# Reading a nanobody interface on a DUF3592 protein

The surface covered by this nanobody pairs a stretch of β-strands with a neighboring loop rich in charged residues. It belongs to a DUF3592 domain-containing protein from Sphingomonadales. All structures and binding effects here are computed estimates, and none has been tested experimentally.

Target sequence: MMKLSKAWMPAFALAIGAVAAPAVAHHSFAMFDRSEEKTITGVVGKFAWTNPHVMIDMSVKDKQGNSARYRIESASVNILMREGWRVGAIKSGDRITVVYNPLKDGRRGGLLVKVRLADGTVLNG

Starting nanobody: QVQLVESGGGLVQAGGSLRLSCAASESISSFYAMGWFRQAPGPEREFVATIQLSDDFTYYRNSVKGRFTISRDNAKNTVYLQMNNMKPEDTAVYYCAALDDQDGIGVRAYDYWGQGTQVTVSS

In silico complex, binder last:
Amino acid sequence: MMKLSKAWMPAFALAIGAVAAPAVAHHSFAMFDRSEEKTITGVVGKFAWTNPHVMIDMSVKDKQGNSARYRIESASVNILMREGWRVGAIKSGDRITVVYNPLKDGRRGGLLVKVRLADGTVLNG
Amino acid sequence: QVQLVESGGGLVQAGGSLRLSCAASESISSFYAMGWFRQAPGPEREFVATIQLSDDFTYYRNSVKGRFTISRDNAKNTVYLQMNNMKPEDTAVYYCAALDDQDGIGVRAYDYWGQGTQVTVSS
Repeated sequence: MMKLSKAWMPAFALAIGAVAAPAVAHHSFAMFDRSEEKTITGVVGKFAWTNPHVMIDMSVKDKQGNSARYRIESASVNILMREGWRVGAIKSGDRITVVYNPLKDGRRGGLLVKVRLADGTVLNG
Repeated sequence: QVQLVESGGGLVQAGGSLRLSCAASESISSFYAMGWFRQAPGPEREFVATIQLSDDFTYYRNSVKGRFTISRDNAKNTVYLQMNNMKPEDTAVYYCAALDDQDGIGVRAYDYWGQGTQVTVSS
């Protein structure tokens, strides 16, 4: 007469309440209000064709004729090349119109949506 | 390493005023921007007020505009937040932040943060 005995399974209930902090997601696009678009027209000071982000520094005149510096972040070189950008698409001294998602903290600048060049060409960010 | 130290927090009745100070361990005239942020229980940290230090351009969260004023004193290496007509929803830990990006290009997060000061508005 063979008898099968069932193994005892101790139940270890370790409830680890991991509250996932969203800190990592904050840095990527968290600084920008992606629900709002603003438009500026001005003169390019610097254009940095670099990774991980292409950057535009431009001067915009207010109604009093005072210049204000705007800093615009865009995508990586590879992403922008797929959108039709090439090195030299924007040069210092070019007059451009930029549509961007503003910074939540109100600094002058934001995340590029698109740009219109002086010749009427439109490039998406 | 730049240190930012907030002071001036405390308990205030609704409708009252407080002035926060953020003392920097070095000259603030070299920073690109400084600002105030706040964190209440539950929600994430939110923007309150910013000053760009080259031209004193200021910007405010809509809910505090007209009630709060950001200012600076370069001689004291200090940025202030004057908070008037305070409301219970202004209750939070207030943080000072600074961006040392004077000759940079592009958009960056703030480099330095204070440890925060508690502000409590009783109804």

Numbering is sequential along each chain, without an antibody scheme. At the start, the binder's CDR2 lies along the target loop from Asp105 to Arg108, while CDR3 reaches both that loop and the strand carrying Arg71 and Glu73. Every replacement is made in the binder, on the current lead, meaning the best design so far.

## Round 1: Y59R+V107I+Y110V

The binder's Tyr59 rests on target Asp105 and Gly106, Val107 sits against target Phe32, Arg71, Glu73 and Leu103, and Tyr110 hydrogen-bonds to target Asp105. Predicted binding is sharply reduced, and no reliable pose emerges. Removing both tyrosines may leave the target loop poorly supported, though the three effects cannot be separated.

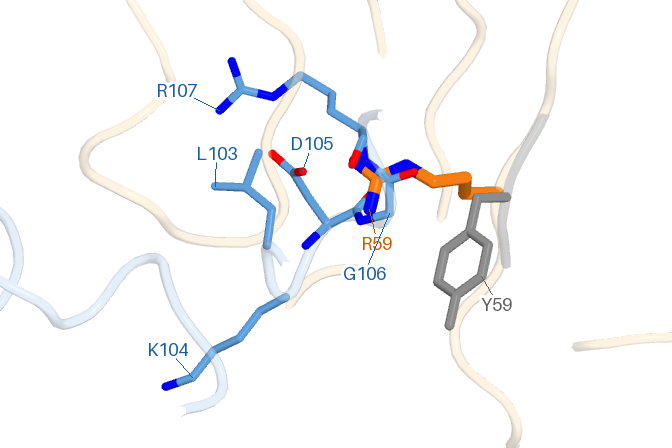
Y59R beside target Leu103 through Arg107, with the old side chain gray, the new one orange and target residues blue. Here and below, any dashes link polar atoms that lie close in one sampled model; the discussion ignores those that don't recur across predictions.

## Round 2: T50I+F57L+Y110W

Binder Thr50 hydrogen-bonds to the backbone of target Asp105, Phe57 lies against target Arg108, and Tyr110 contacts target Asp105 and Arg107. The combination greatly reduces predicted binding and leaves the pose uncertain. Both hydroxyl groups directed at Asp105 are gone, a plausible cause.

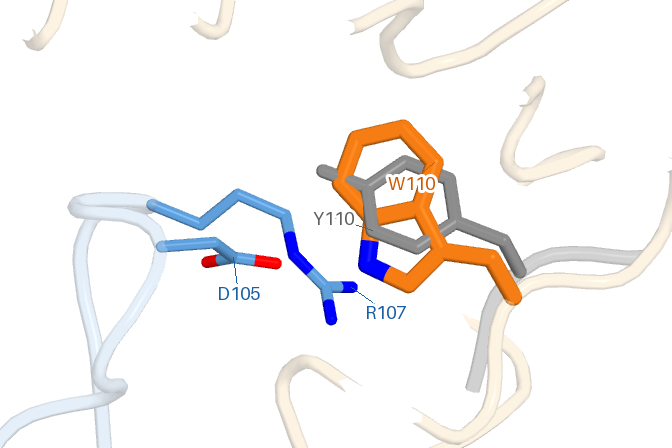
Y110W near target Asp105 and Arg107.

## Round 3: F57Y

Binder Phe57, which leans on target Arg108, gains a hydroxyl. Predicted binding is reduced. The tyrosine still leans on the same arginine, so the contacts do not explain the loss.

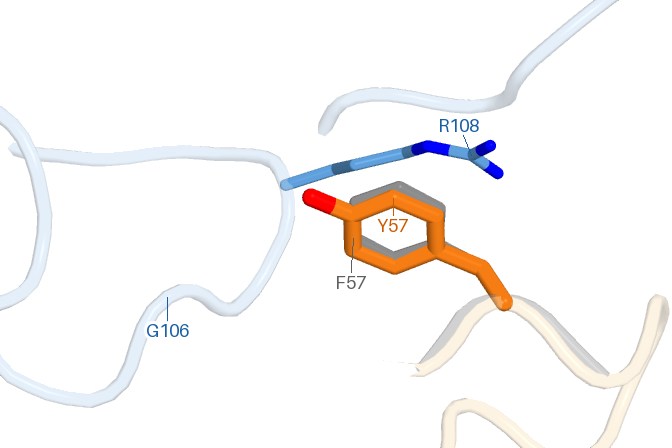
F57Y with target Gly106 and Arg108.

## Round 4: A33V+I105F+V107T

Binder Ala33 grazes target Arg107, Ile105 touches target Met55, and Val107 sits among target Phe32, Arg71, Glu73 and Leu103. Predicted binding is improved, and all three replacements pass into the current lead.

Val33 still only grazes, but Phe105 spreads across target Asp57, Arg69, Tyr70 and Arg71. Thr107 stays against target Arg71 and Leu103 and adds a hydrogen bond to Glu73. Threonine is nearly valine's shape, so it can offer a carboxylate a partner without added bulk. That bond and the broader aromatic contact may both help, but neither is isolated.

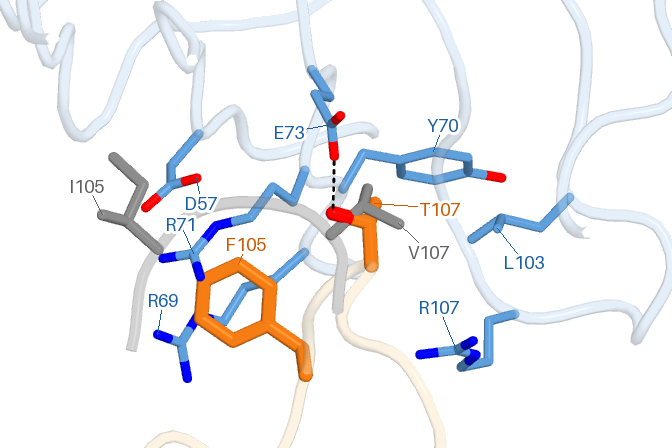
V107T and I105F among target Asp57, Arg69, Tyr70, Arg71, Glu73 and Leu103.

## Round 5: L99I+D103S+Y110F

Binder Leu99 brushes target Arg107, Asp103 makes a backbone hydrogen bond to target Arg69, and Tyr110 bonds to target Asp105. Together the replacements reduce predicted binding. In a shifted pose, Ile99 and Phe110 lean on target Arg107, while Ser103 only skims target Arg71. The bonds to Arg69 and Asp105 disappear, as do backbone bonds to Arg107, and the new packing apparently cannot compensate.

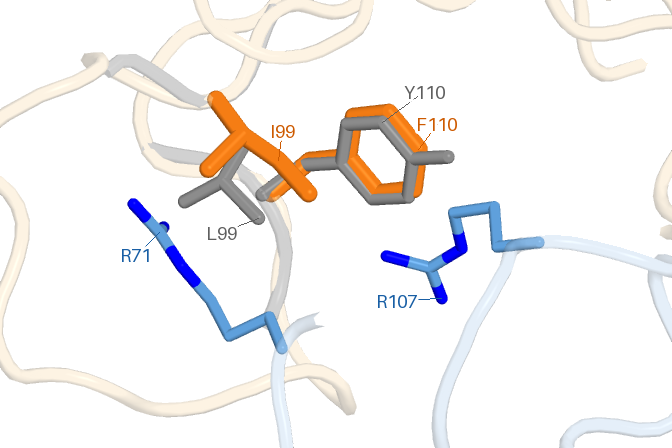
Y110F and L99I near target Arg71 and Arg107.

## Round 6: G106F+T107F+Y110M

Binder Gly106 bonds through its backbone to target Arg107, Thr107 bonds to target Glu73, and Tyr110 to target Asp105. The result is reduced predicted binding. The binder moves, placing Phe106 against target His27, Pro52 and His53. Phe107 fills the patch around target Leu103 and bonds to Glu73 through its backbone, while Met110 scarcely reaches target Asp105. The added hydrophobic contact seems not to repay the lost polar pairings.

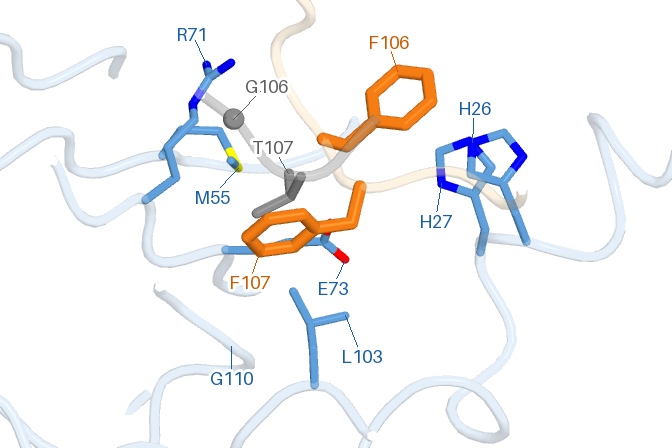
T107F and G106F amid target His26, His27, Met55, Arg71, Glu73 and Leu103.

## Round 7: Y32R+G106E+Y110R

Binder Tyr32 lies against target Arg107, to which Gly106 makes its backbone bond, and Tyr110 holds target Asp105. Predicted binding is heavily reduced, with no dependable pose. Two new arginines facing an arginine-rich surface could be repelled, although the replacement of glycine is also a suspect.

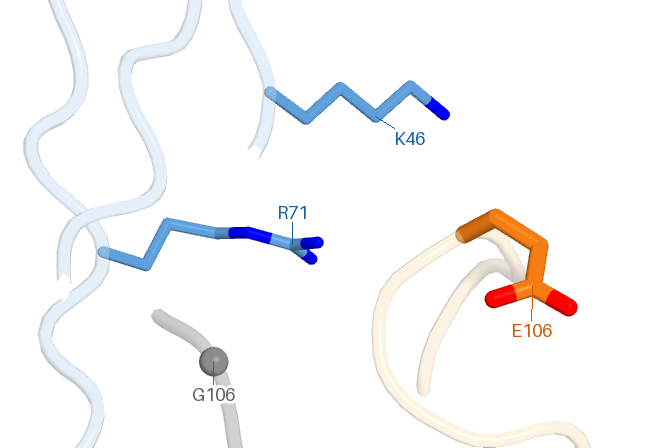
G106E with target Lys46 and Arg71.

## Round 8: F57Y+Y59L+F105T

In the current lead, Phe57 lightly touches target Gly106 and Arg108, Tyr59 covers target Asp105 and Gly106, and Phe105 spans target Asp57 and Arg69 through Arg71. A large reduction in predicted binding follows, and the binder finds no convincing placement. F57Y was already unfavorable in the starting design, and losing aromatic rings at the other two sites probably adds to the cost.

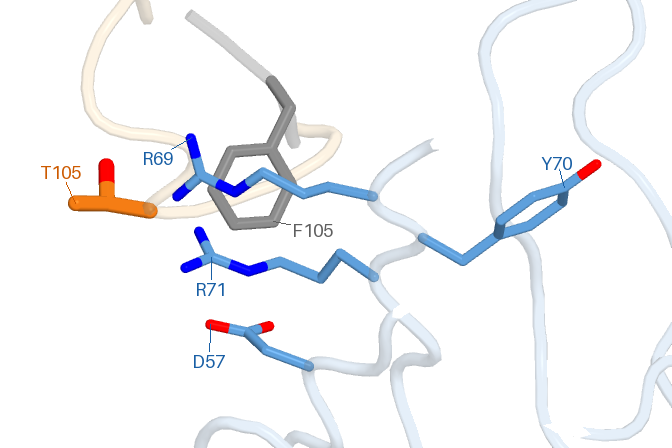
F105T beside target Asp57, Arg69, Tyr70 and Arg71.

## Round 9: Y32E+T107D+Y110F

Binder Tyr32 contacts target Arg107, while Thr107 and Tyr110 hydrogen-bond to target Glu73 and Asp105, respectively. Predicted binding is greatly reduced. The pose changes and Glu32 forms a salt bridge with target Arg71, but Asp107 lands close to the likewise negative target Glu73, and Phe110 cannot bond to Asp105. Repulsion and lost hydrogen bonds likely outweigh the new bridge.

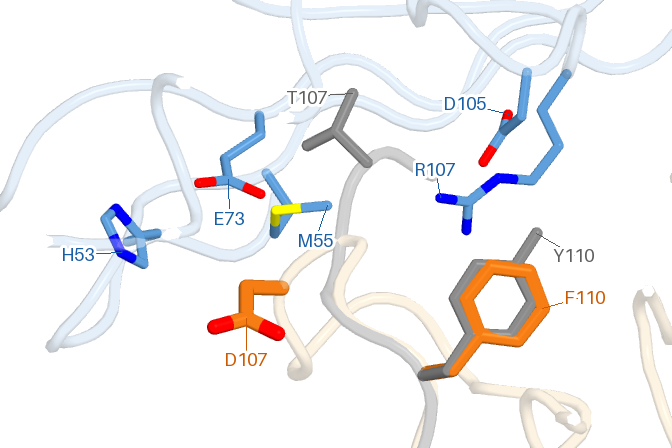
T107D and Y110F with target His53, Met55, Glu73, Asp105 and Arg107.

## Round 10: Y32R+L99I+A109V

Binder Tyr32 rests on target Arg107, Leu99 just reaches it, and Ala109 brushes target His27 and Met31. These changes reduce predicted binding steeply, and no trustworthy pose remains. Y32R would put like charges together, but the two branched replacements could also disturb CDR3.

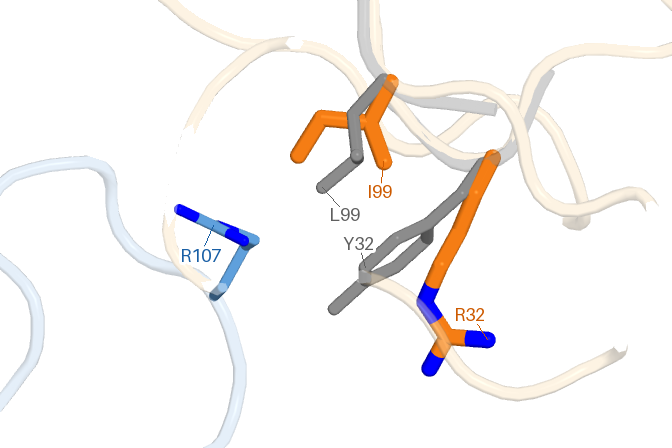
Y32R and L99I near target Arg107.

## Round 11: G106E

This replacement alone gives a side chain to binder Gly106, whose backbone bonds to target Arg107. Predicted binding is sharply reduced, without a credible pose. G106E is therefore enough to account for round 7. Either the charge or the loss of glycine's small size and flexibility could be responsible.

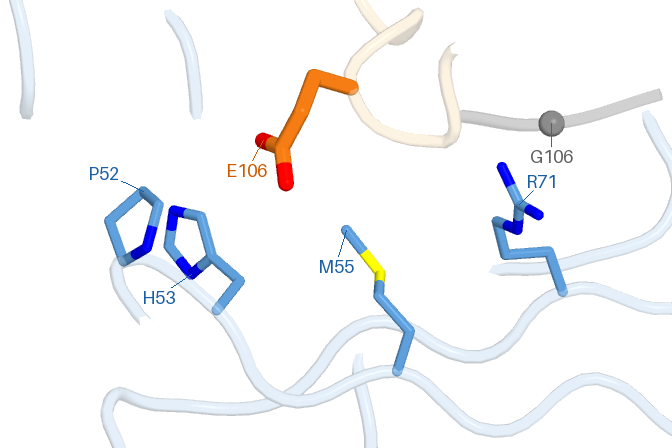
G106E near target Pro52, His53, Met55 and Arg71.

## Round 12: G106R

The same binder glycine, backbone-bonded to target Arg107, now receives the opposite charge. Again predicted binding is far lower and the pose unresolved. The sign of the charge thus seems secondary. CDR3 probably needs glycine's compactness or backbone freedom here, which also fits the displaced pose with phenylalanine in round 6.

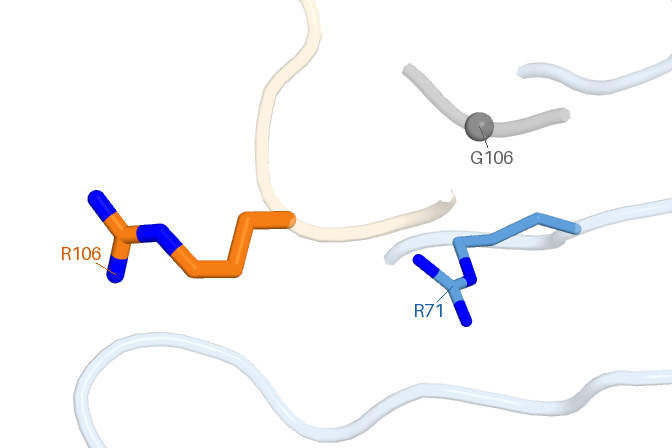
G106R beside target Arg71.

## Round 13: Y110F

Binder Tyr110 loses only its hydroxyl, the group suited to its hydrogen bond with target Asp105. This reduces predicted binding. The pose shifts, and the ring makes only glancing contact with target Asp105 and Arg107. The hydroxyl appears to anchor the ring, so its loss may contribute in every earlier round that replaces Tyr110.

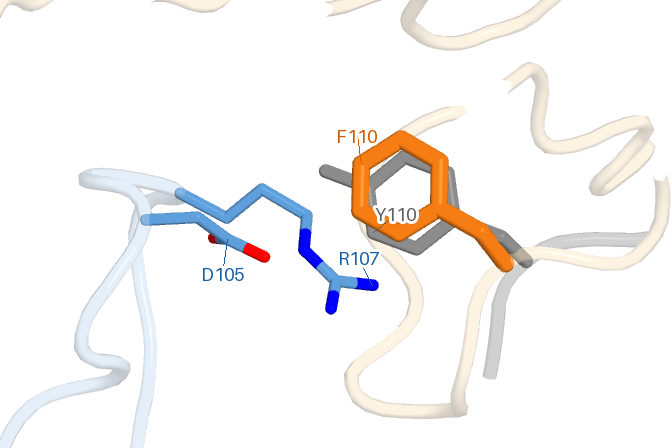
Y110F with target Asp105 and Arg107.

## Round 14: T107R+R108H+Y110F

Binder Thr107 bonds to target Glu73, binder Arg108 bonds through its backbone to target Arg107, and Tyr110 bonds to target Asp105. Predicted binding comes out reduced. The interface rearranges: the binder's new Arg107 hardly touches the target, while His108 takes over the Leu103 patch and bonds to target Glu73 and the Arg71 backbone. Phe110 rests on target Arg107, and its missing hydroxyl could by itself explain the decline.

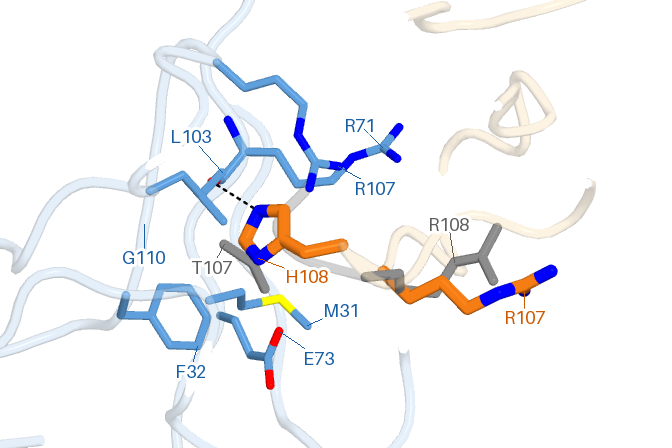
R108H and T107R among target Met31, Phe32, Arg71, Glu73, Leu103 and Arg107.

## Round 15: Q52E

Binder Gln52 hydrogen-bonds to target Arg108, and glutamate offers nearly the same shape with a negative charge. Predicted binding is greatly improved, and this variant becomes the current lead.

Glu52 bonds to the backbone of target Arg108, lies against that residue and forms a salt bridge with it. Matching charge without adding bulk is the likely advantage. The pose also adjusts: binder Tyr32 reaches target Arg71, Val33 meets target Arg107, and Asp101 gains a salt bridge with target Arg69.

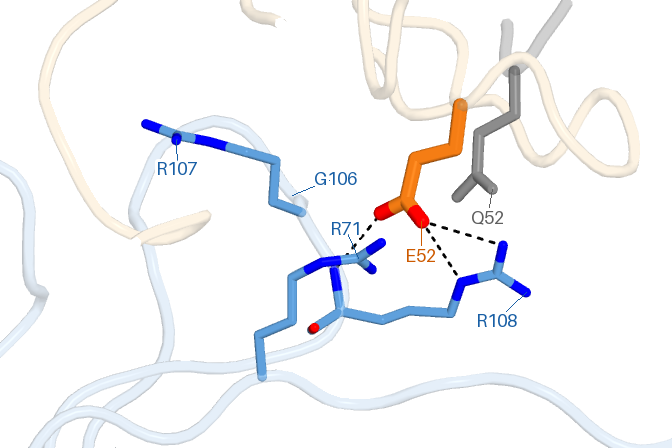
Q52E with target Arg71, Gly106, Arg107 and Arg108.

## Round 16: F57W+F105L+D111E

Binder Phe57 lies on target Arg108, Phe105 now rests on target His53 and Met55, and Asp111 skims target Lys3. Predicted binding is reduced. As the binder shifts, Trp57 covers target Gly106 and Arg108, but Leu105 makes only light contacts and Glu111 none that persist. Binder Asp101 also loses its bridge to target Arg69. Looser packing along the strands may be responsible.

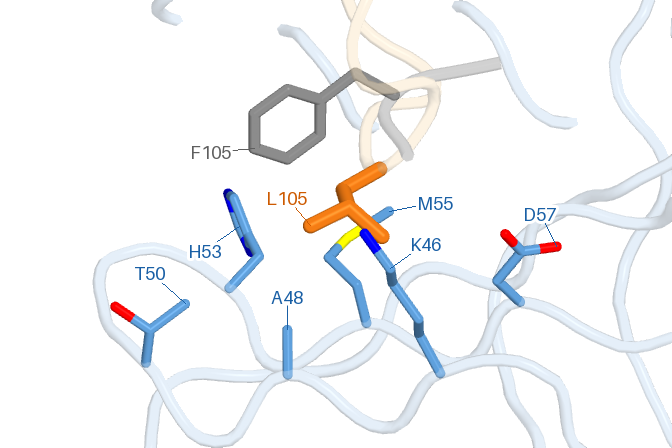
F105L near target Lys46, Ala48, Thr50, His53, Met55 and Asp57.

## Round 17: T50P+S54N+G104A

Binder Thr50 bonds to the backbone of target Asp105, while Ser54 and Gly104 brush target Arg108 and Met55, respectively. The set strongly reduces predicted binding. In the altered pose, Pro50 touches target Gly106, Asn54 remains peripheral and Ala104 has no lasting contact. Binder Tyr59 loses its packing on target Asp105, and Tyr110 its bond. Proline cannot donate a hydrogen bond and may distort its strand, making it a likely but unproven cause.

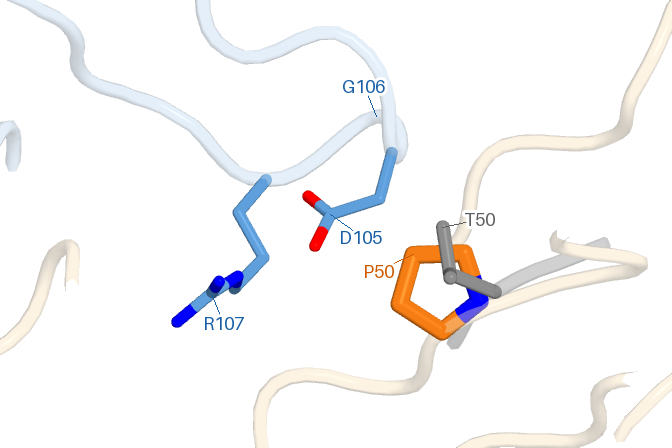
T50P beside target Asp105, Gly106 and Arg107.

## What the target asks of a binder

The best design overall comes from round 15 and carries A33V+Q52E+I105F+V107T. Its modeled interface is confident, and its predicted binding is greatly improved over the start.

Final nanobody: QVQLVESGGGLVQAGGSLRLSCAASESISSFYVMGWFRQAPGPEREFVATIELSDDFTYYRNSVKGRFTISRDNAKNTVYLQMNNMKPEDTAVYYCAALDDQDGFGTRAYDYWGQGTQVTVSS

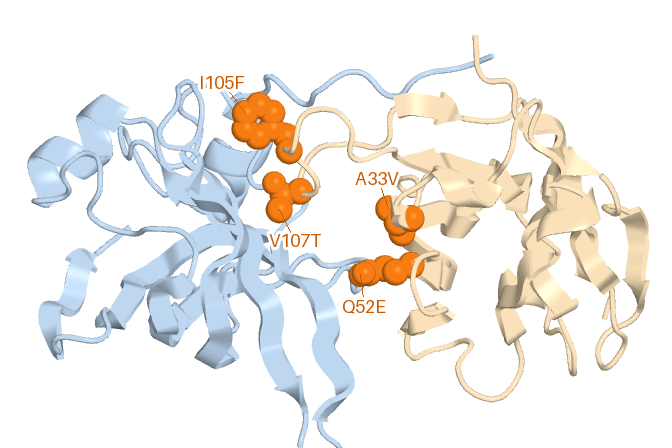
The final complex, with the target pale blue, the binder pale orange and side chains that differ from the start as orange spheres.

The predictions favor acidic side chains facing the target's arginines: binder Glu52 and Asp55 at target Arg108, and binder Asp101 at target Arg69 and Arg71. They favor neutral hydroxyls at the target's acidic residues: binder Tyr110 at Asp105, Thr50 at that residue's backbone, and Thr107 at Glu73. Aromatic binder residues 32, 57, 59 and 105 supply packing, and binder position 106 does best as glycine.

Single replacements give the firmest guidance, favoring glutamate at binder position 52 and arguing against a charged side chain at 106, tyrosine at 57 or removal of the Tyr110 hydroxyl. Combined replacements suggest also avoiding an acid beside target Glu73, arginine at binder position 32, proline at 50, and extra bulk gained at the expense of existing hydrogen bonds.